# Side-chain replacements in a minibinder for azurin

The target is azurin, from Pseudomonadota.

Target sequence: MMKIIKTVLITLIVSQANSVVAASCEQTIEGNDMLQFNLKEIVMSSTCSEVTINLKHTGQLAGNIMGHNWVLSKTEDFMAVALAGGSAGPSENYVPLNDSRVIASTVIIGGGEETSVTFSLASLGIGEDYTFFCSFPGHYAIMKGAFIITN

Starting binder: QSLYERLRFARRAYRFLQRAYREVDANRSDDSRAVGQSKSSLRQRLQFFRRRMARLQRQIRAQ

The predicted pose of the binder on its target:
Amino acid sequence: MMKIIKTVLITLIVSQANSVVAASCEQTIEGNDMLQFNLKEIVMSSTCSEVTINLKHTGQLAGNIMGHNWVLSKTEDFMAVALAGGSAGPSENYVPLNDSRVIASTVIIGGGEETSVTFSLASLGIGEDYTFFCSFPGHYAIMKGAFIITN
Amino acid sequence: QSLYERLRFARRAYRFLQRAYREVDANRSDDSRAVGQSKSSLRQRLQFFRRRMARLQRQIRAQ
């Protein structure tokens, strides 16, 4: 009387996924119909290998009327880049093509739109002065702030 | 947004554009052409808002 018990040993491999905490090296900044960014500074840890900036336009005006972008340069270059951006025109998103002074840039957006840029911190340093700004012609006079890398 | 809120908003935007124009006009950049282009663009935006404010004022008066 009975039984060949075929014990099927099911080896349950529990894969412990290491939760890599993606360094939240991401900042949202808003531009509006009042010629304002909502931030005057952005602070990022030097432990971020890459940074993502999300730009939101909270206004209602079209991009050819009150367009905004987010452009990053060294502070010493900021005004020259902003002026060159104005001359580059709308087809270039008001950013000078192939200009090594531009660290990062977004496209121009209008009201209700969003865009982003991801860039490396590898060539940037603690103690260097960086300025972010909107390069739509003339907006840099008001729409600017400090980009700060800290320990 | 009410017509009054839209007018107040347009007036405030106009004042910030005036400030931006003054700051660009005071710029000591060697690139006088780029400065001129920025000023021209700001003047066009200022004109847009002057027309918008006038239109809103007329709409308010017609209520």

All structures and outcomes here are computed rather than measured, and each change in binding reflects how a structure prediction model rates that mutant's interface.

## A20Y

Each mutant is built on the template, the best design so far, which at first is the starting binder. Its A20, in helix 1, rests against the target's I142. What happens when tyrosine takes that place?

Predicted affinity falls, and the template stays. Y20 lies against the target's P137, G138 and Y140, but the binder shifts, and its R19 and E23 lose target I142 and A141. The ring probably needs more room than the original arrangement offers.

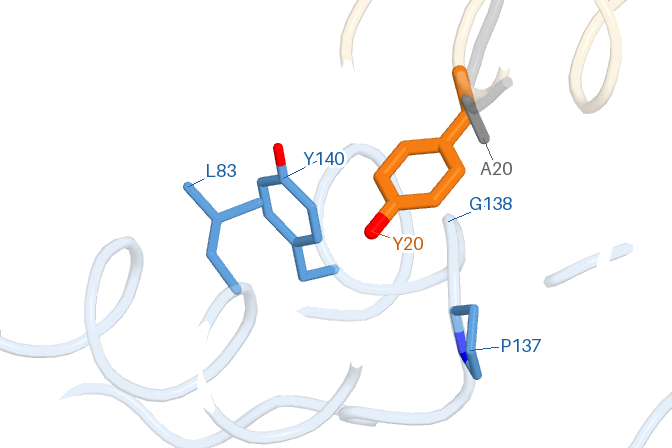
A20Y near target L83, P137, G138 and Y140, with the old binder laid onto the new pose (old side chain gray, new one orange, target residues blue). Throughout, dashed lines are the polar contacts of just the one model drawn; the text follows the consensus of the predictions, so the two can differ.

## R12I, F16Y and A20L

In helix 1, R12 touches the target's M34, F16 spans M34, L35, Q36 and I142, and A20 meets I142. How do isoleucine, tyrosine and leucine fare in their places?

Computed binding goes down sharply, and the mutant is dropped. The model cannot place it reliably on the target. Crowding at position 20 is plausible, but any of the replacements could be responsible.

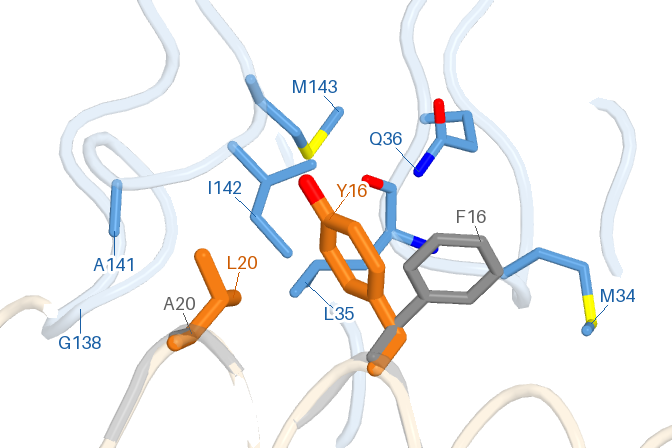
F16Y and A20L laid onto the template's pose, near target M34, L35, Q36 and I142.

## A20Y and F48Y

Suppose tyrosine replaces both A20, beside the target's I142, and F48, which lies on the target's I65 from helix 2. What does the pair do?

This mutant is inferior by the score and has no dependable pose. A20Y is already unfavorable alone, so we learn little about the hydroxyl added at position 48. The template is unchanged.

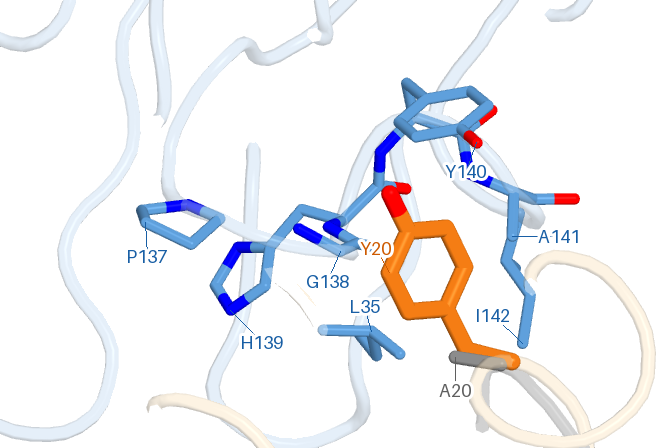
A20Y laid onto the template's pose, near target L35, P137 to A141, and I142.

## R45Q

R45, in helix 2, leans on the target's I65. What follows from exchanging this long, charged side chain for a shorter, neutral amide?

Predicted affinity rises greatly, and the mutant becomes the template. Q45 sits against the target's F136 and forms hydrogen bonds to H139 and the backbone of P137. The binder's F48 also gains target L61, while its F16 loses M34.

An amide can both donate and accept hydrogen bonds. It likely satisfies these polar groups without bringing a charge into largely nonpolar surroundings, and because this replacement comes alone, the gain belongs to it.

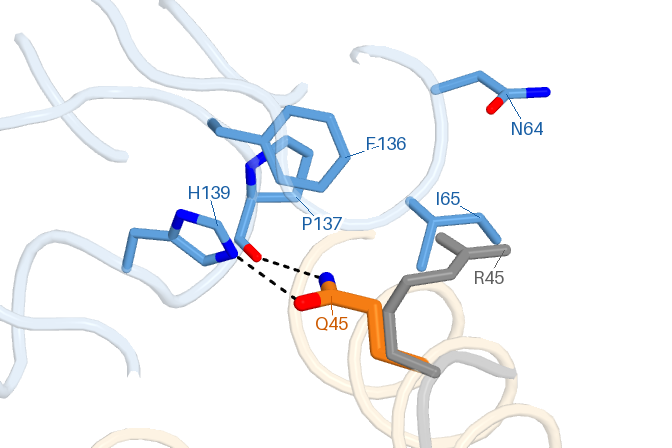
R45Q among target N64, I65, F136, P137 and H139.

## Q1E, L17F and V35Y

The binder's terminal Q1 grazes the target's Q60, L17 in helix 1 contacts L35, and V35 in helix 2 contacts L83. How does an acid at the tip, with two new aromatic rings, compare?

Predicted binding is reduced, so none is kept. F17 reaches both L35 and M66 on the target, but E1 and Y35 find no lasting partner, and Q45 loses target F136. Those losses may outweigh the wider reach of F17.

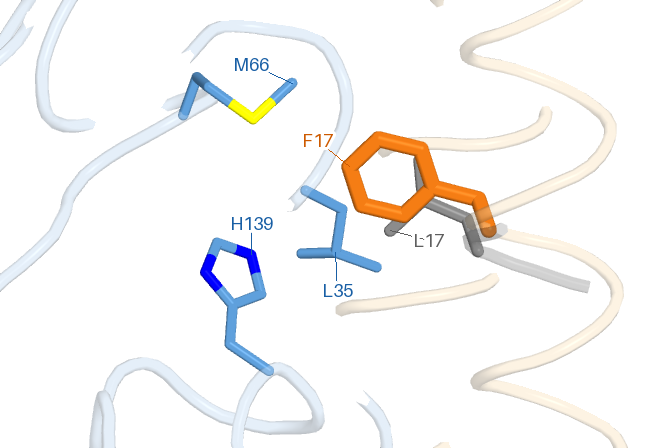
L17F beside target L35, M66 and H139.

## F16L and L42M

The template's F16 covers the target's L35, Q36 and I142, while L42 in helix 2 lies over G138. Leucine and methionine keep both positions hydrophobic, but what do their shapes do?

The mutant is far inferior by the score and is set aside. L16 retains only target I142, M42 moves to P137, and the pose shifts, separating the binder's R12 from target M34 and R19 from I142. Shape appears to matter as well as hydrophobicity, though we cannot say at which position.

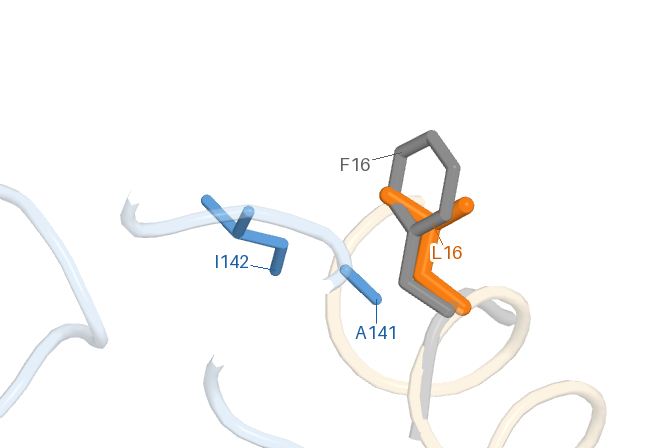
F16L near target A141 and I142, with the old binder laid onto the new pose.

## V24D, A34R and L42F

V24 in helix 1 touches the target's Y140. In helix 2, A34 meets L83 and L42 meets G138. What comes of introducing two charges and a ring?

Predicted affinity falls steeply, leaving the template in place. D24 does hydrogen-bond to target Y140, and F42 covers P137 and G138. However, R34 has no steady partner, the binder's V35 loses L83, and its Q37 loses a hydrogen bond to S87. Helix 2 seems to loosen from the target's helical patch.

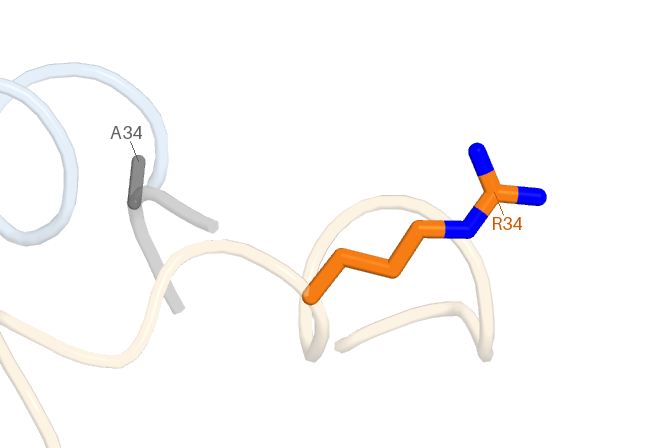
A34R, with the old binder laid onto the new pose and no target residue close enough to draw.

## F9R, A20V and N27V

F9 in helix 1 rests on the target's M34. A20 now just brushes L35, G138, A141 and I142, and the loop residue N27 skims M79, L83 and Y140. How does the binder respond to arginine at 9 and valine at the other two?

Computed binding drops a long way, with no trustworthy pose, and the template stands. Arginine removes a ring from a nonpolar contact, and valine adds a branch near the backbone at position 20. Either might contribute, as might N27V.

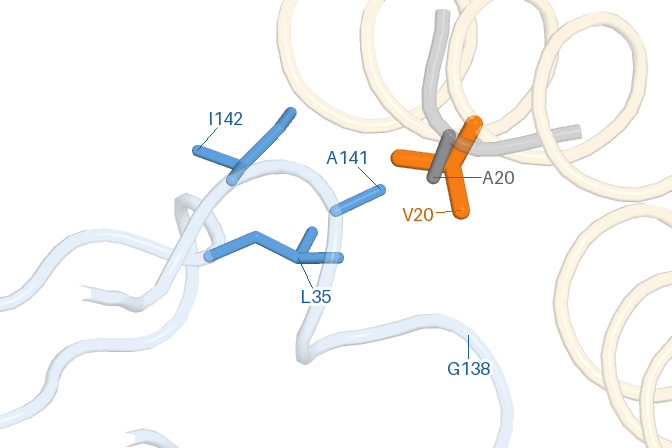
A20V near target L35, G138, A141 and I142.

## A13G and F16M

In helix 1, A13 makes glancing contact with the target's D33 and M34, and F16 lies across L35, Q36 and I142. What if one loses its methyl group and the other trades its ring for a flexible chain?

Predicted binding is improved, and both replacements enter the template. G13 still only grazes the target, and M16 contacts L35. Elsewhere, the binder's L17 gains target M66, R52 gains L61, and Q1 hydrogen-bonds to Q60. Less bulk may let helix 1 settle more comfortably, although the two contributions cannot be separated.

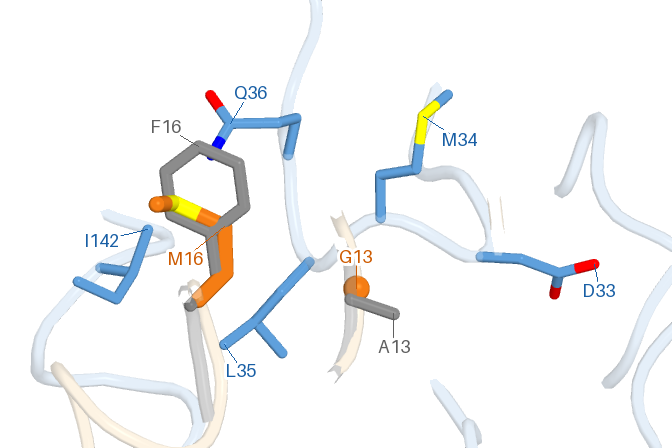
F16M and A13G near target D33, M34, L35, Q36 and I142.

## Q1Y, R12I and A34Y

The template's Q1 hydrogen-bonds to the target's Q60, R12 lies along M34, and A34 faces L83. How do two tyrosines and an isoleucine serve here?

Predicted affinity falls heavily, and the mutant is discarded. With no reliable pose, contacts cannot explain the result. Both R12I and a large residue at 34 have appeared in poorer mutants before, but never alone.

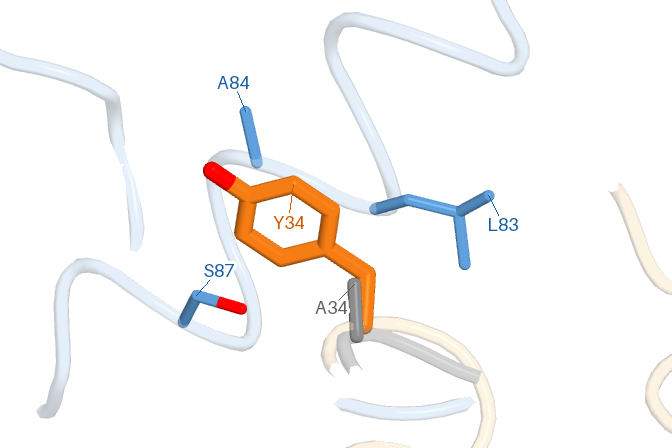
A34Y laid onto the template's pose, near target L83, A84 and S87.

## R12Q and A20Q

Now glutamine replaces both R12, on the target's M34, and A20, which lightly touches L35, G138, A141 and I142. What do amides do in helix 1?

Computed binding goes down markedly, again without a credible pose, so the template remains. Every enlargement of position 20 has now accompanied a loss, which suggests a tight space. Losing the long arginine chain beside target M34 may add to the cost.

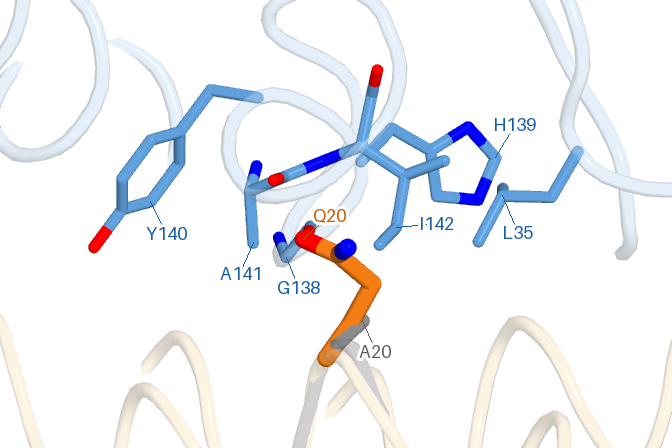
A20Q laid onto the template's pose, near target L35 and G138 to I142.

## S32A, A34G and S38A

Early in helix 2, S32 has no steady target contact, A34 touches the target's L83, and S38 brushes L83, P137 and G138. What is the effect of trimming all three?

The mutant is superior by the score and takes over as template. The new residues touch little themselves: A32 stays free, G34 grazes L83, and A38 grazes P137 and G138. But the binder's D31 now meets target L83, and its Q37 gains G86 and a hydrogen bond to the S87 backbone. Smaller side chains perhaps allow a closer approach, with the credit going to the set as a whole.

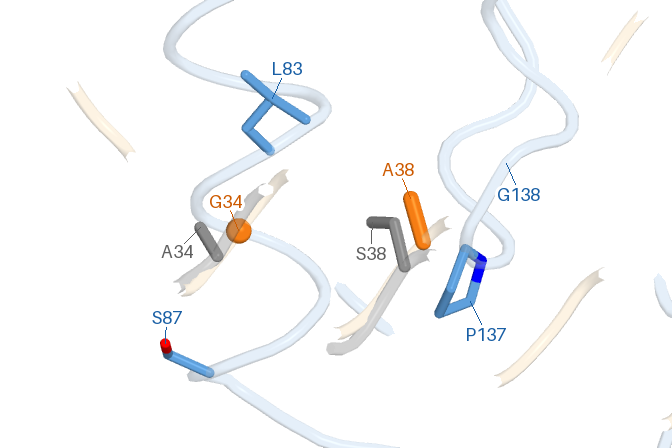
S38A and A34G near target L83, S87, P137 and G138.

## G13T and A38P

The template's G13 sits lightly by the target's D33 and M34, and A38 by P137 and G138. Where do threonine and proline take the design?

Predicted binding is greatly reduced, and neither is adopted. The binder shifts, putting T13 on target I142 and P38 on Y94, while its R12, M16 and L17 lose M34, L35 and M66 respectively. Threonine may crowd a close approach, and proline, lacking a backbone NH, may distort helix 2.

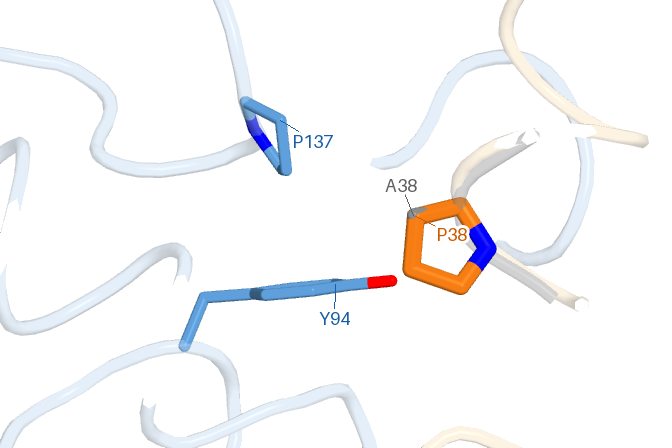
A38P near target Y94 and P137, with the old binder laid onto the new pose.

## N27E and R33M

The binder's loop residue N27 now hydrogen-bonds to the target's Y140, and R33 in helix 2 just reaches S87. What changes with glutamate and methionine?

Predicted binding is essentially unchanged, and the template is retained. E27 gives up the hydrogen bond and lies against target M79, while M33 remains a marginal contact. That bond seems replaceable, at least in this pairing.

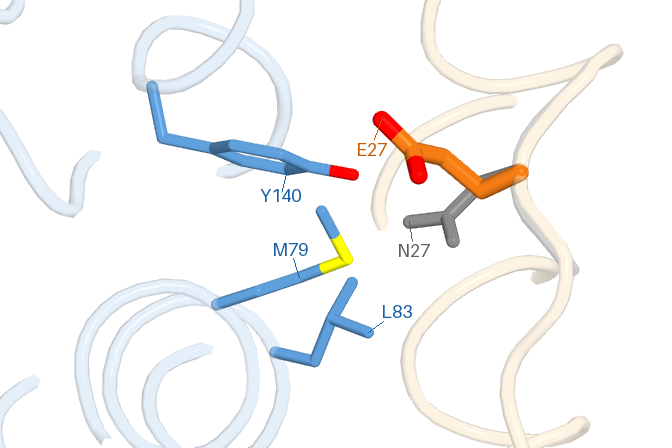
N27E near target M79, L83 and Y140.

## F9Y and R33Y

F9 contacts the target's M34, and R33 skims S87. How does tyrosine at both positions compare?

Computed binding holds about level, so the template stays. Y9 keeps target M34, Y33 settles on S87, and the binder's Q37 adds a hydrogen bond to the G86 backbone. The ring at 9 probably does the same job as before, and the added contacts bring no evident benefit.

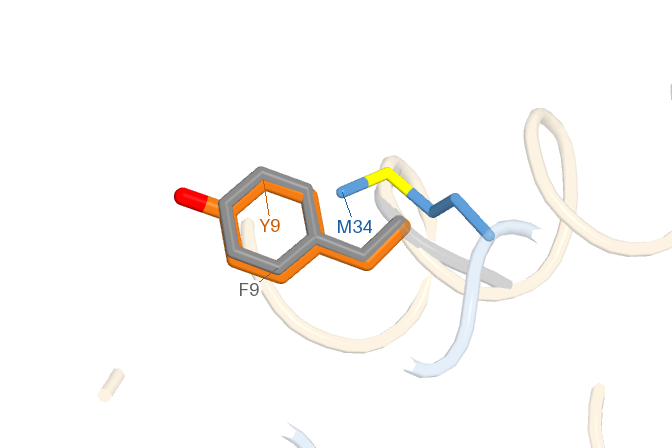
F9Y beside target M34.

## R19Q, R28D and F49A

R19 in helix 1 touches the target's I142, the loop residue R28 has no steady partner, and F49 in helix 2 covers L61 and M66. What happens when two positive charges and a ring are removed?

Predicted affinity barely moves, and the template is kept. Q19 still meets target I142, while D28 and A49 make no lasting contact. The binder's S41 also loses a hydrogen bond to the P137 backbone, and Q37 loses G86. The contacts do not explain why these losses cost so little.

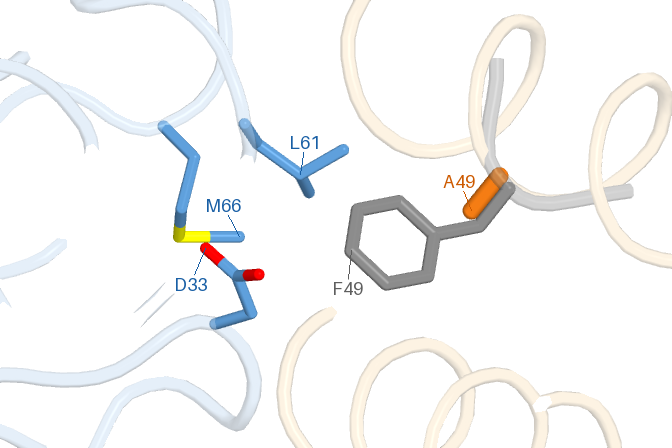
F49A near target D33, L61 and M66.

## What the predictions favor for azurin

The best design carries A13G, F16M, S32A, A34G, S38A and R45Q. Its predicted binding is much improved over the start, and its interface is modelled with confidence.

Best design: QSLYERLRFARRGYRMLQRAYREVDANRSDDARGVGQAKSSLRQQLQFFRRRMARLQRQIRAQ

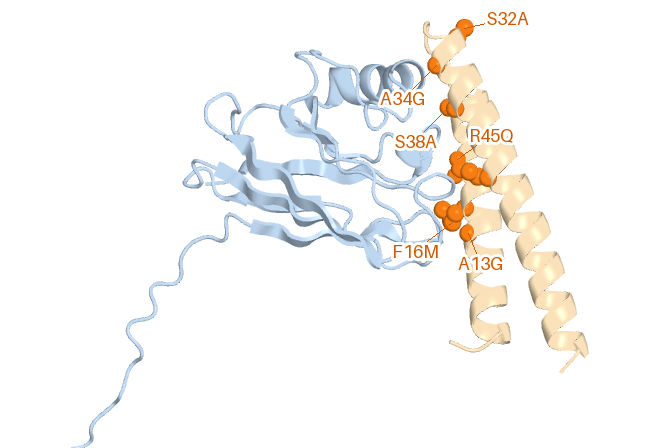
The whole final complex, with the target pale blue, the binder pale orange, and side chains that differ from the start as orange spheres.

The predictions most clearly favor glutamine at binder position 45, against the target's F136 and hydrogen-bonded to H139. Binder S41 and Q37 add hydrogen bonds to the P137 backbone and to S87.

Around these polar contacts, the favored design is largely hydrophobic. Its F9, M16, L17 and the chain of R12 cover the target's M34, L35 and M66. Its V24 meets Y140, V35 meets L83, L42 meets G138, and F48 meets L61 and I65. Binder positions 19, 27, 28, 33 and 49 appear more forgiving, and tyrosine is tolerated at 9.

Where the helices approach the target closely, the predictions favor small residues: alanine at 20 and, on evidence from combined replacements, glycine at 13 and 34 and alanine at 38. They argue against bulk at 20 and, less certainly, against large residues at 34, proline at 38, and replacing R12 or L42.